Target, a galactose-binding like protein from Polyporaceae: MGAIIVVNSSSSPIHVFVSKYSNSNGSDEWFTIAPGKRDSWSRNGWELVAFKNANDTDRAGKYVPVNTEVVFTDFARIAVN

Starting nanobody (VHH), numbered sequentially along the chain: QVQLQESGGGLVQAGDSLRLSCAASGRTFSTYAMGWFRQAPGKEREFVAASAGYTEYADSVKGRFTISRNNAKNTVYLQMNSLKPEDTAVYYCVAPKTDHHSQLRLKSENNYWGQGTQVTVSS

Predicted complex (target, then binder):
Amino acid sequence: MGAIIVVNSSSSPIHVFVSKYSNSNGSDEWFTIAPGKRDSWSRNGWELVAFKNANDTDRAGKYVPVNTEVVFTDFARIAVN
Amino acid sequence: QVQLQESGGGLVQAGDSLRLSCAASGRTFSTYAMGWFRQAPGKEREFVAASAGYTEYADSVKGRFTISRNNAKNTVYLQMNSLKPEDTAVYYCVAPKTDHHSQLRLKSENNYWGQGTQVTVSS
């Protein structure tokens, strides 16, 4: 068991979805991360991390392994560390 | 079903250090995050620290307390340095019931809780 970490380095709230293929007891709902804040999910492998803004006019995604930090700056600048 | 077992509490003097431990067990333990709350006499439970892939601390303990973990043992530690009388409390180990953790600050209704261990800091 490890974590996938998502950091909101933007000035707006973002909505984040993390798939649960590696953790069947997990949640695959949309959660909001406030500007400058972070969140994490318990996972055991590769997952899809999706982003959308509040009015759902932009979306982006990354496919990442467990123990990854995903840093959202904007929909064109998502770092995977 | 998750069980949390704390150890390491006691009576110490101001300025001393103390290390708390909490071991998590259970067949379906599906959460990575673990943390600590404390409750002083006559006060509400308050967040102290969390390890959730990253670390968070209450402002009152930053720089004095350090949370760490041994993932192989499902064990979290709280190293408490430069203890003050106001740190006197029952310290509870917590783990969220869900796999989405830090934004909720490990709130009580969504947590598994240990039995608590008393830390008393005399002046």

All structures and binding outcomes here are computed predictions, untested by experiment.

## Mutant 1: G53T+D99R

Binder G53 in CDR2 grazes target A3 and I5, while D99 in CDR3 lies against target G26 and S27, pairs backbones with S42 and forms a salt bridge with R43. The predicted effect is strongly negative, and the starting design remains the running best. No reliable pose emerges. Arginine may repel R43, or threonine may crowd the target.

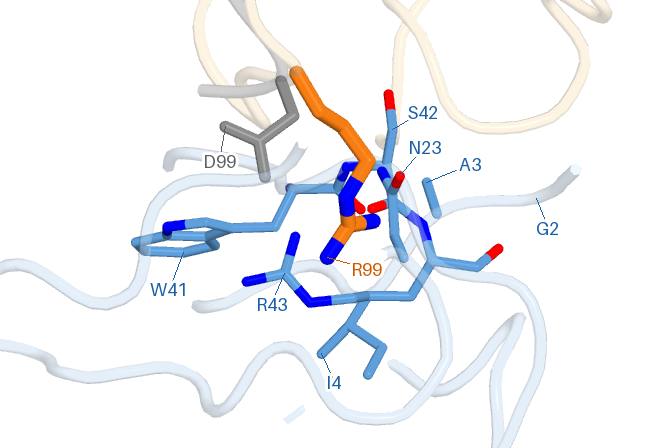
D99R, overlaid on the earlier pose near target S42 and R43, with the old side chain gray, the new one orange and target residues blue. Throughout, dashed lines are the polar contacts of just the one model drawn; some don't hold up in repeat predictions, and the text doesn't count them.

## Mutant 2: T31D

T31, in the binder's CDR1, only brushes target M1 and S42. Aspartate here is predicted to diminish binding. The complex cannot be modelled with confidence, which the loss of such faint contacts does not explain.

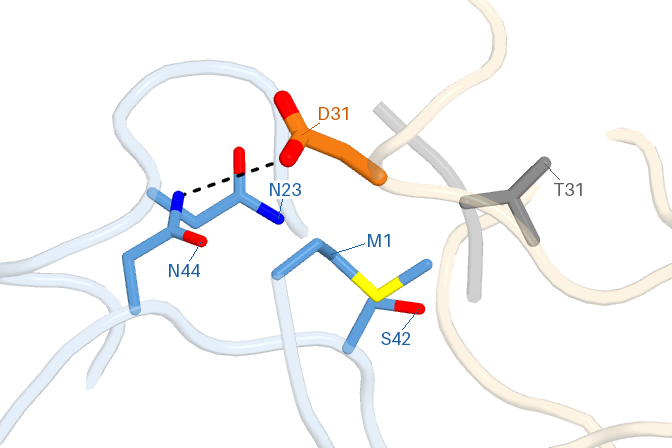
T31D near target M1 and S42.

## Mutant 3: Y32P+D99N

Binder Y32 in CDR1 covers target M1, G2, A3 and S42 and hydrogen-bonds to S42 through its backbone; D99 bridges to target R43. The pair is predicted to be harmful. Its pose is uncertain. Proline removes an aromatic ring and a backbone NH, and asparagine removes a charge, so either could be responsible.

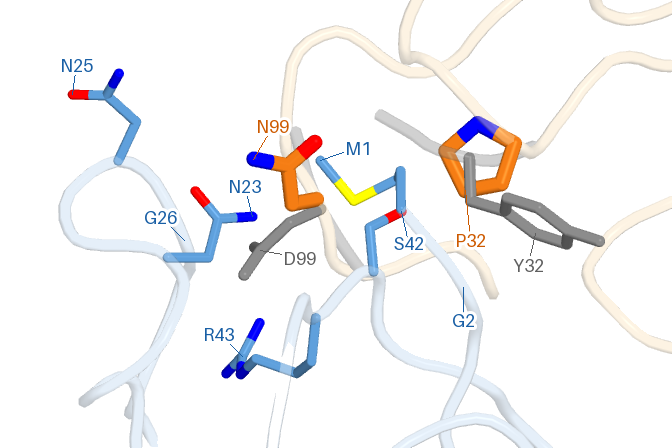
Y32P and D99N with target M1, G2, S42 and R43.

## Mutant 4: D99G+Q103E

Both mutations fall in CDR3, where binder D99 engages target G26, S27, S42 and R43, and Q103 just reaches target F31. The predicted effect is positive, making this the running best. G99 gives up the salt bridge but keeps the backbone pairing with S42. E103 lightly touches S27 and F31, and binder T31 gains a hydrogen bond to S42. Glycine may let the loop settle more easily, although the two mutations' contributions cannot be separated.

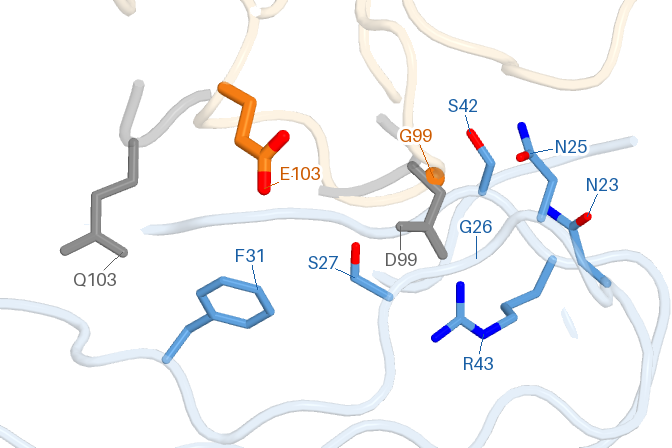
D99G and Q103E with target S27, F31, S42 and R43.

## Mutant 5: Y32N

Binder Y32 rests on the target's N-terminal M1, G2 and A3. Replacing it is predicted to diminish binding. N32 hydrogen-bonds to S42 but loses that packing, and binder S30 releases target N23 and N25. A small polar side chain probably cannot supply the ring's broad surface.

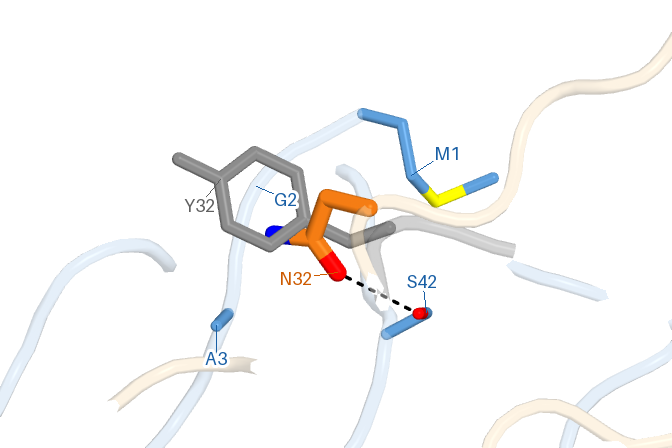
Y32N beside target M1, G2, A3 and S42.

## Mutant 6: G99L+E103M

Binder G99 pairs backbones with target S42, and E103 skims target S27 and F31. Together the mutations are predicted to be very harmful. No dependable pose is found. Leucine may crowd the backbone pairing, but the loss of glutamate could matter as much.

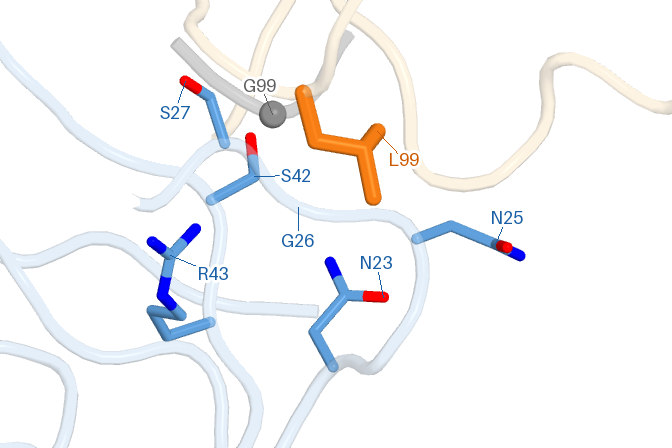
G99L near target N23, G26, S27 and S42.

## Mutant 7: G99L+S102D

Along with G99, the backbone partner of target S42, this mutant replaces binder S102, whose backbone and hydroxyl both hydrogen-bond to target D39. Predicted binding falls steeply. The binder has no well-defined placement. An aspartate next to D39 would be expected to repel it, though leucine may also contribute.

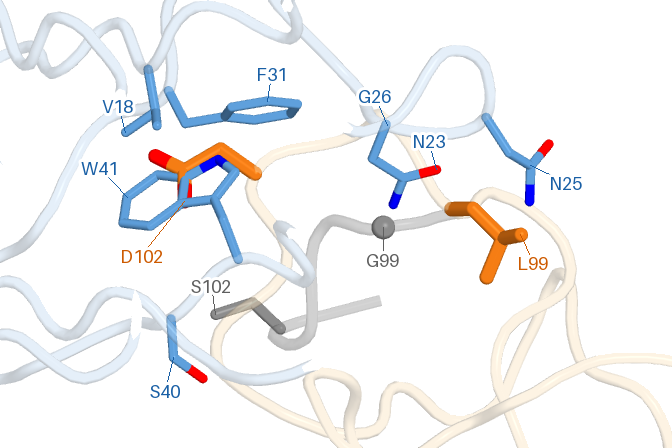
G99L and S102D overlaid on the earlier pose, with target N23, F31, S40 and W41.

## Mutant 8: E103M

Binder E103, in marginal contact with target S27 and F31, now changes alone. The predicted effect is strongly negative. M103 makes no lasting contact with the target, and the contacts do not account for so large a drop. This mutation could by itself explain the result for mutant 6.

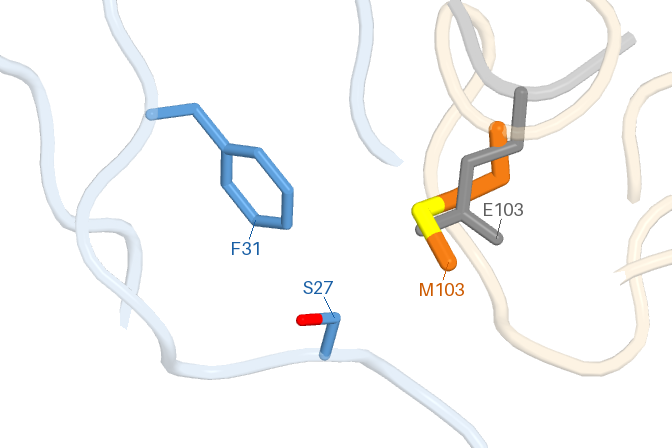
E103M near target S27 and F31.

## Mutant 9: H100R

Binder H100 in CDR3 sits against target F31, D39 and W41 and hydrogen-bonds to D39. Arginine is predicted to boost binding and joins D99G+Q103E in the running best. R100 keeps the packing and forms a salt bridge with D39. Binder T98 now meets target S27, while H101 loses its side-chain bond to S40 and its packing on W41. Arginine plausibly suits this site because it can lie along aromatic rings while pairing with a carboxylate.

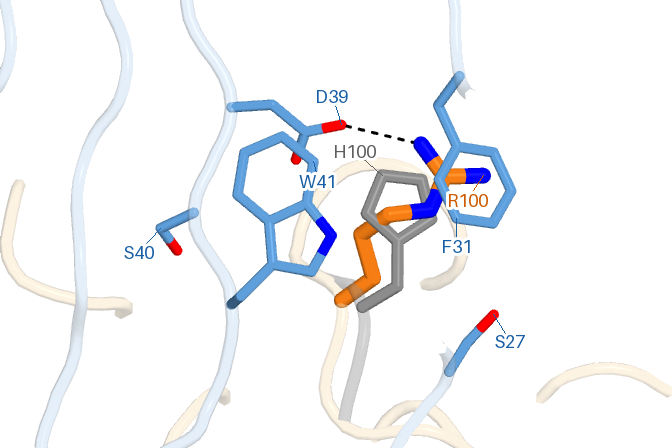
H100R with target F31, D39 and W41.

## Mutant 10: Y32N+A52I

Binder Y32 covers the target's N-terminus, and A52 in CDR2 makes a backbone hydrogen bond to target S40. This combination is predicted to diminish binding sharply. The model yields no trustworthy pose. Y32N was already unfavorable alone, and the branched isoleucine may add crowding near S40.

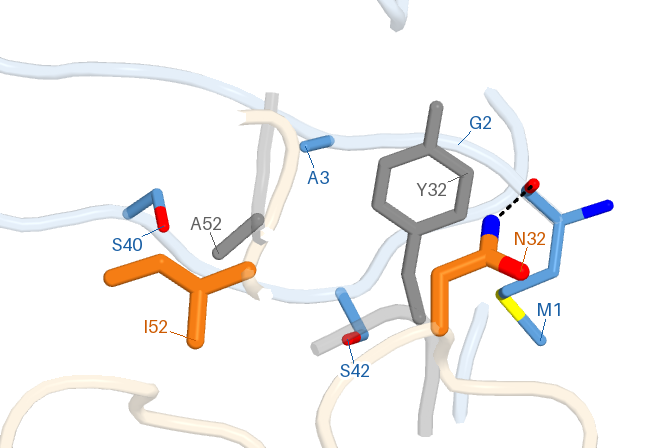
Y32N and A52I with target M1, G2, A3, S40 and S42.

## Mutant 11: S102K

Binder S102 holds target D39 through both backbone and hydroxyl. Lysine is predicted to be very harmful. K102 keeps the backbone bond and leans on D39 but forms no salt bridge, while binder R100 loses its packing on D39 and T98 leaves S27. The short hydroxyl seems to fit here in a way that a long cation does not.

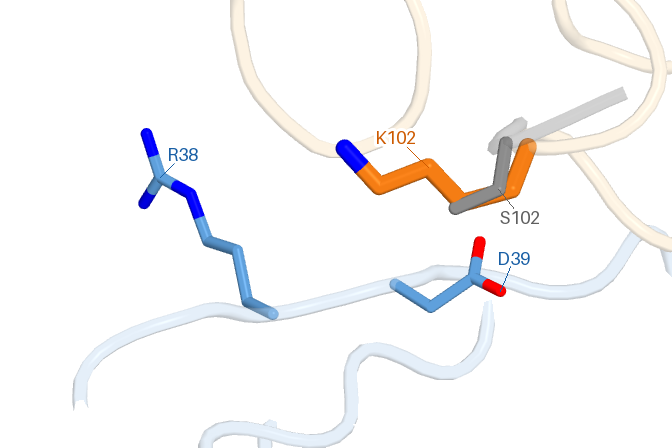
S102K beside target R38 and D39.

## Mutant 12: H101F

In the running best, binder H101 in CDR3 pairs backbones with target S40. Phenylalanine is predicted to be helpful and is carried forward. F101 keeps the same pairing and adds no contact, so the contacts leave the gain unexplained. A nonpolar ring may support the loop's shape or cost less to shield from water.

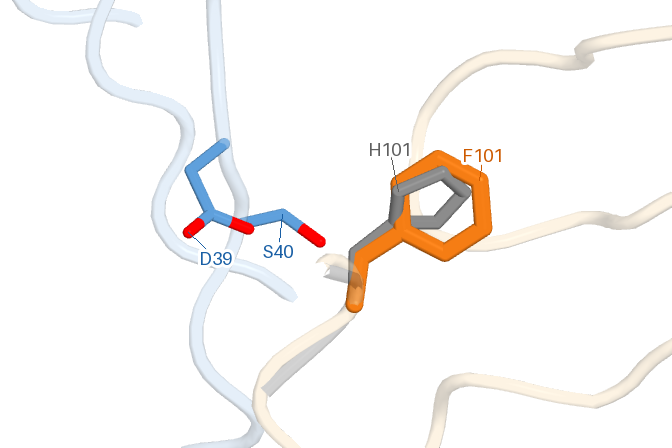
H101F beside target D39 and S40.

## Mutant 13: T31D+F101Q

Binder T31 lightly touches target M1 and S42, and F101 is the backbone partner of target S40. The predicted effect is large and negative. D31 remains peripheral, and Q101 adds a hydrogen bond and packing at S40. However, binder S30 loses target N23 and N25, and A52 loses S40. This rearrangement may outweigh the additions, but it cannot be assigned to either mutation from this mutant.

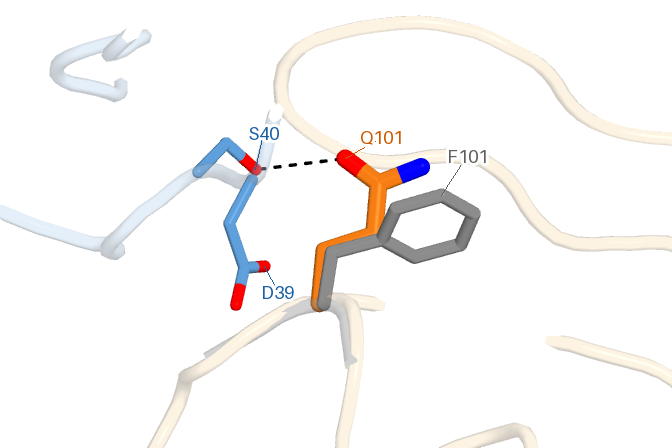
F101Q with target D39 and S40.

## Mutant 14: Y54V+E56D

In CDR2, binder Y54 spans target I5, R38 and D39, while E56 grazes R38. Shortening both is predicted to diminish binding greatly. V54 still meets I5 and R38 but no longer reaches D39, and D56 has no persistent target contact. Reduced coverage of this patch is a plausible cause.

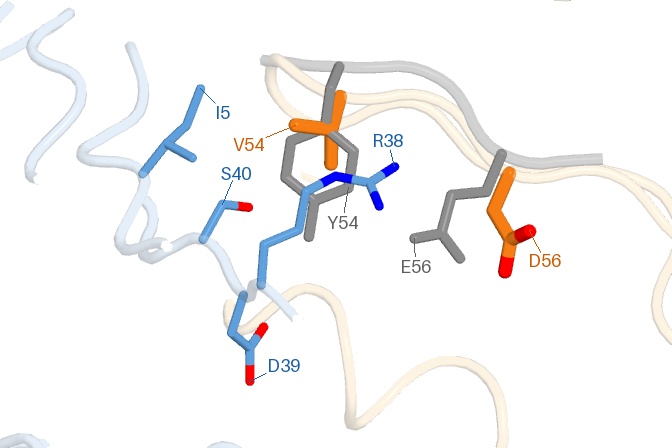
Y54V and E56D with target I5, R38 and D39.

## Mutant 15: Y54V+K97N

Binder Y54, on target I5, R38 and D39, changes together with CDR3 residue K97, which brushes target N25. The predicted effect is strongly negative. V54 again misses D39, and N97 loses touch with the target. The shared result with mutant 14 points to the missing tyrosine, although Y54V is not tested alone.

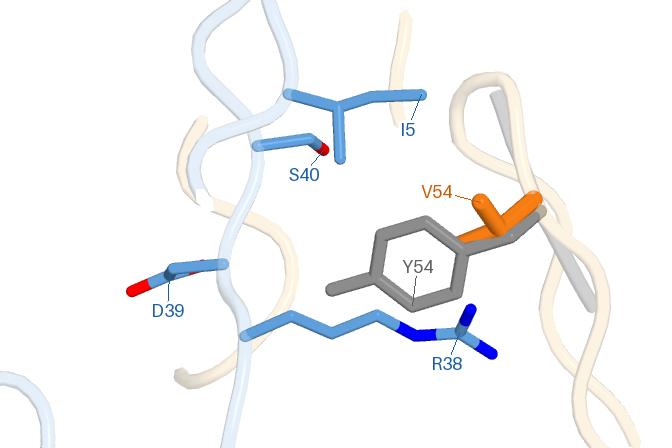
Y54V with target I5, R38, D39 and S40.

## Mutant 16: R100Y

Binder R100 lies against target F31 and W41 and forms a salt bridge with D39. Tyrosine is predicted to be very harmful. Y100 retains the aromatic neighbors but loses D39, and binder S30 detaches from target N23 and N25. Since histidine and arginine both engage D39, aromatic packing alone appears insufficient.

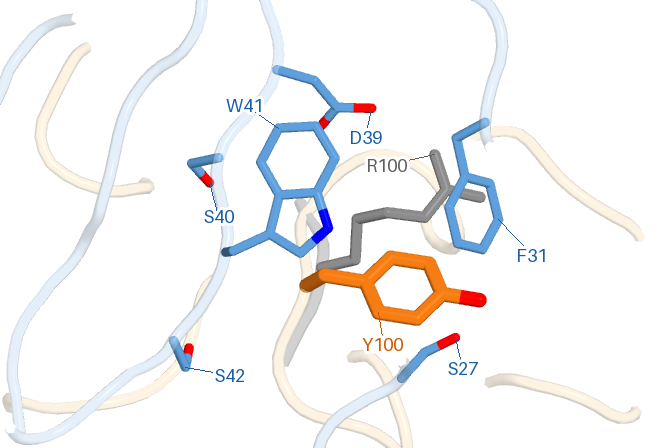
R100Y with target F31, D39 and W41.

## Mutant 17: T31D

Binder T31, at the edge of target M1 and S42, is replaced again, this time in the current running best. Predicted binding drops sharply. D31 packs against target G2, and binder R27 takes over from S30 against target N25. Aspartate is unfavorable in both backgrounds, perhaps because its charge disturbs the seating of CDR1.

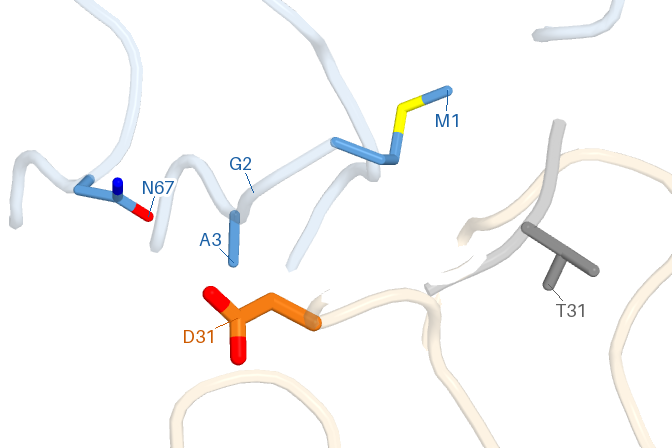
T31D near target M1, G2 and A3, with the old binder overlaid on the new pose.

## Mutant 18: F101Q

Binder F101, paired with the backbone of target S40, is the only residue changed. The predicted effect is strongly negative. Q101 adds a hydrogen bond to S40, and binder Y54 gains contacts with R38 and S40, but A52 loses its bond to S40. The extra polar contacts apparently do not make up for the ring, and T31D is not needed to explain mutant 13.

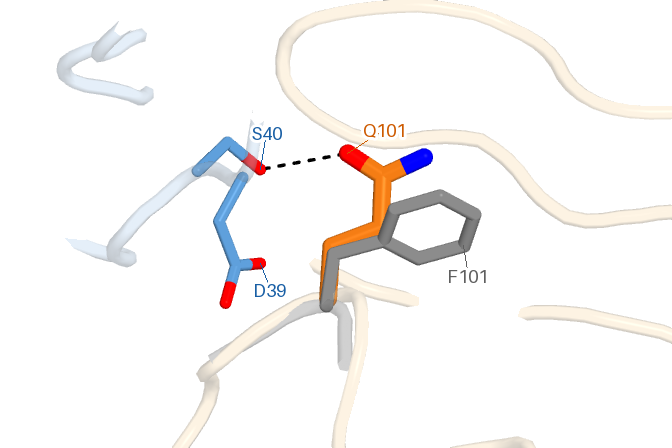
F101Q next to target D39 and S40.

## Final design and target preferences

The best design overall is mutant 12, carrying D99G+H100R+H101F+Q103E. Its interface is modelled with confidence, and its predicted binding is far better than that of the starting design.

Final sequence: QVQLQESGGGLVQAGDSLRLSCAASGRTFSTYAMGWFRQAPGKEREFVAASAGYTEYADSVKGRFTISRNNAKNTVYLQMNSLKPEDTAVYYCVAPKTGRFSELRLKSENNYWGQGTQVTVSS

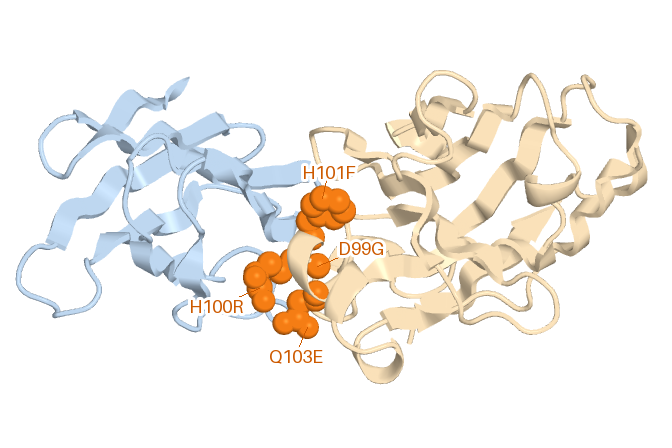
The final complex, with the target pale blue, the binder pale orange and side chains that differ from the start as orange spheres.

The predictions favor a binder that follows the target strand around D39 to S42, with CDR3 positions 99 and 101 pairing backbones with S42 and S40, and binder A52 also bonding to S40. Glycine is favored at 99, on the evidence of paired mutations only, and phenylalanine at 101. Target D39 is best served by arginine at 100, which also packs against F31 and W41, and by serine at 102. On the flanks, the models favor tyrosine at 32 over the target's N-terminus and probably at 54 over I5, R38 and D39, with binder S30 against N23 and N25.

The changes to avoid are aspartate at 31, asparagine at 32, tyrosine at 100, glutamine at 101, lysine at 102 and methionine in place of glutamate at 103. Bulkier residues at 52, 53 and 99 are also suspect, though never tested alone. Even lightly contacting positions can matter, and an added hydrogen bond does not ensure better predicted binding.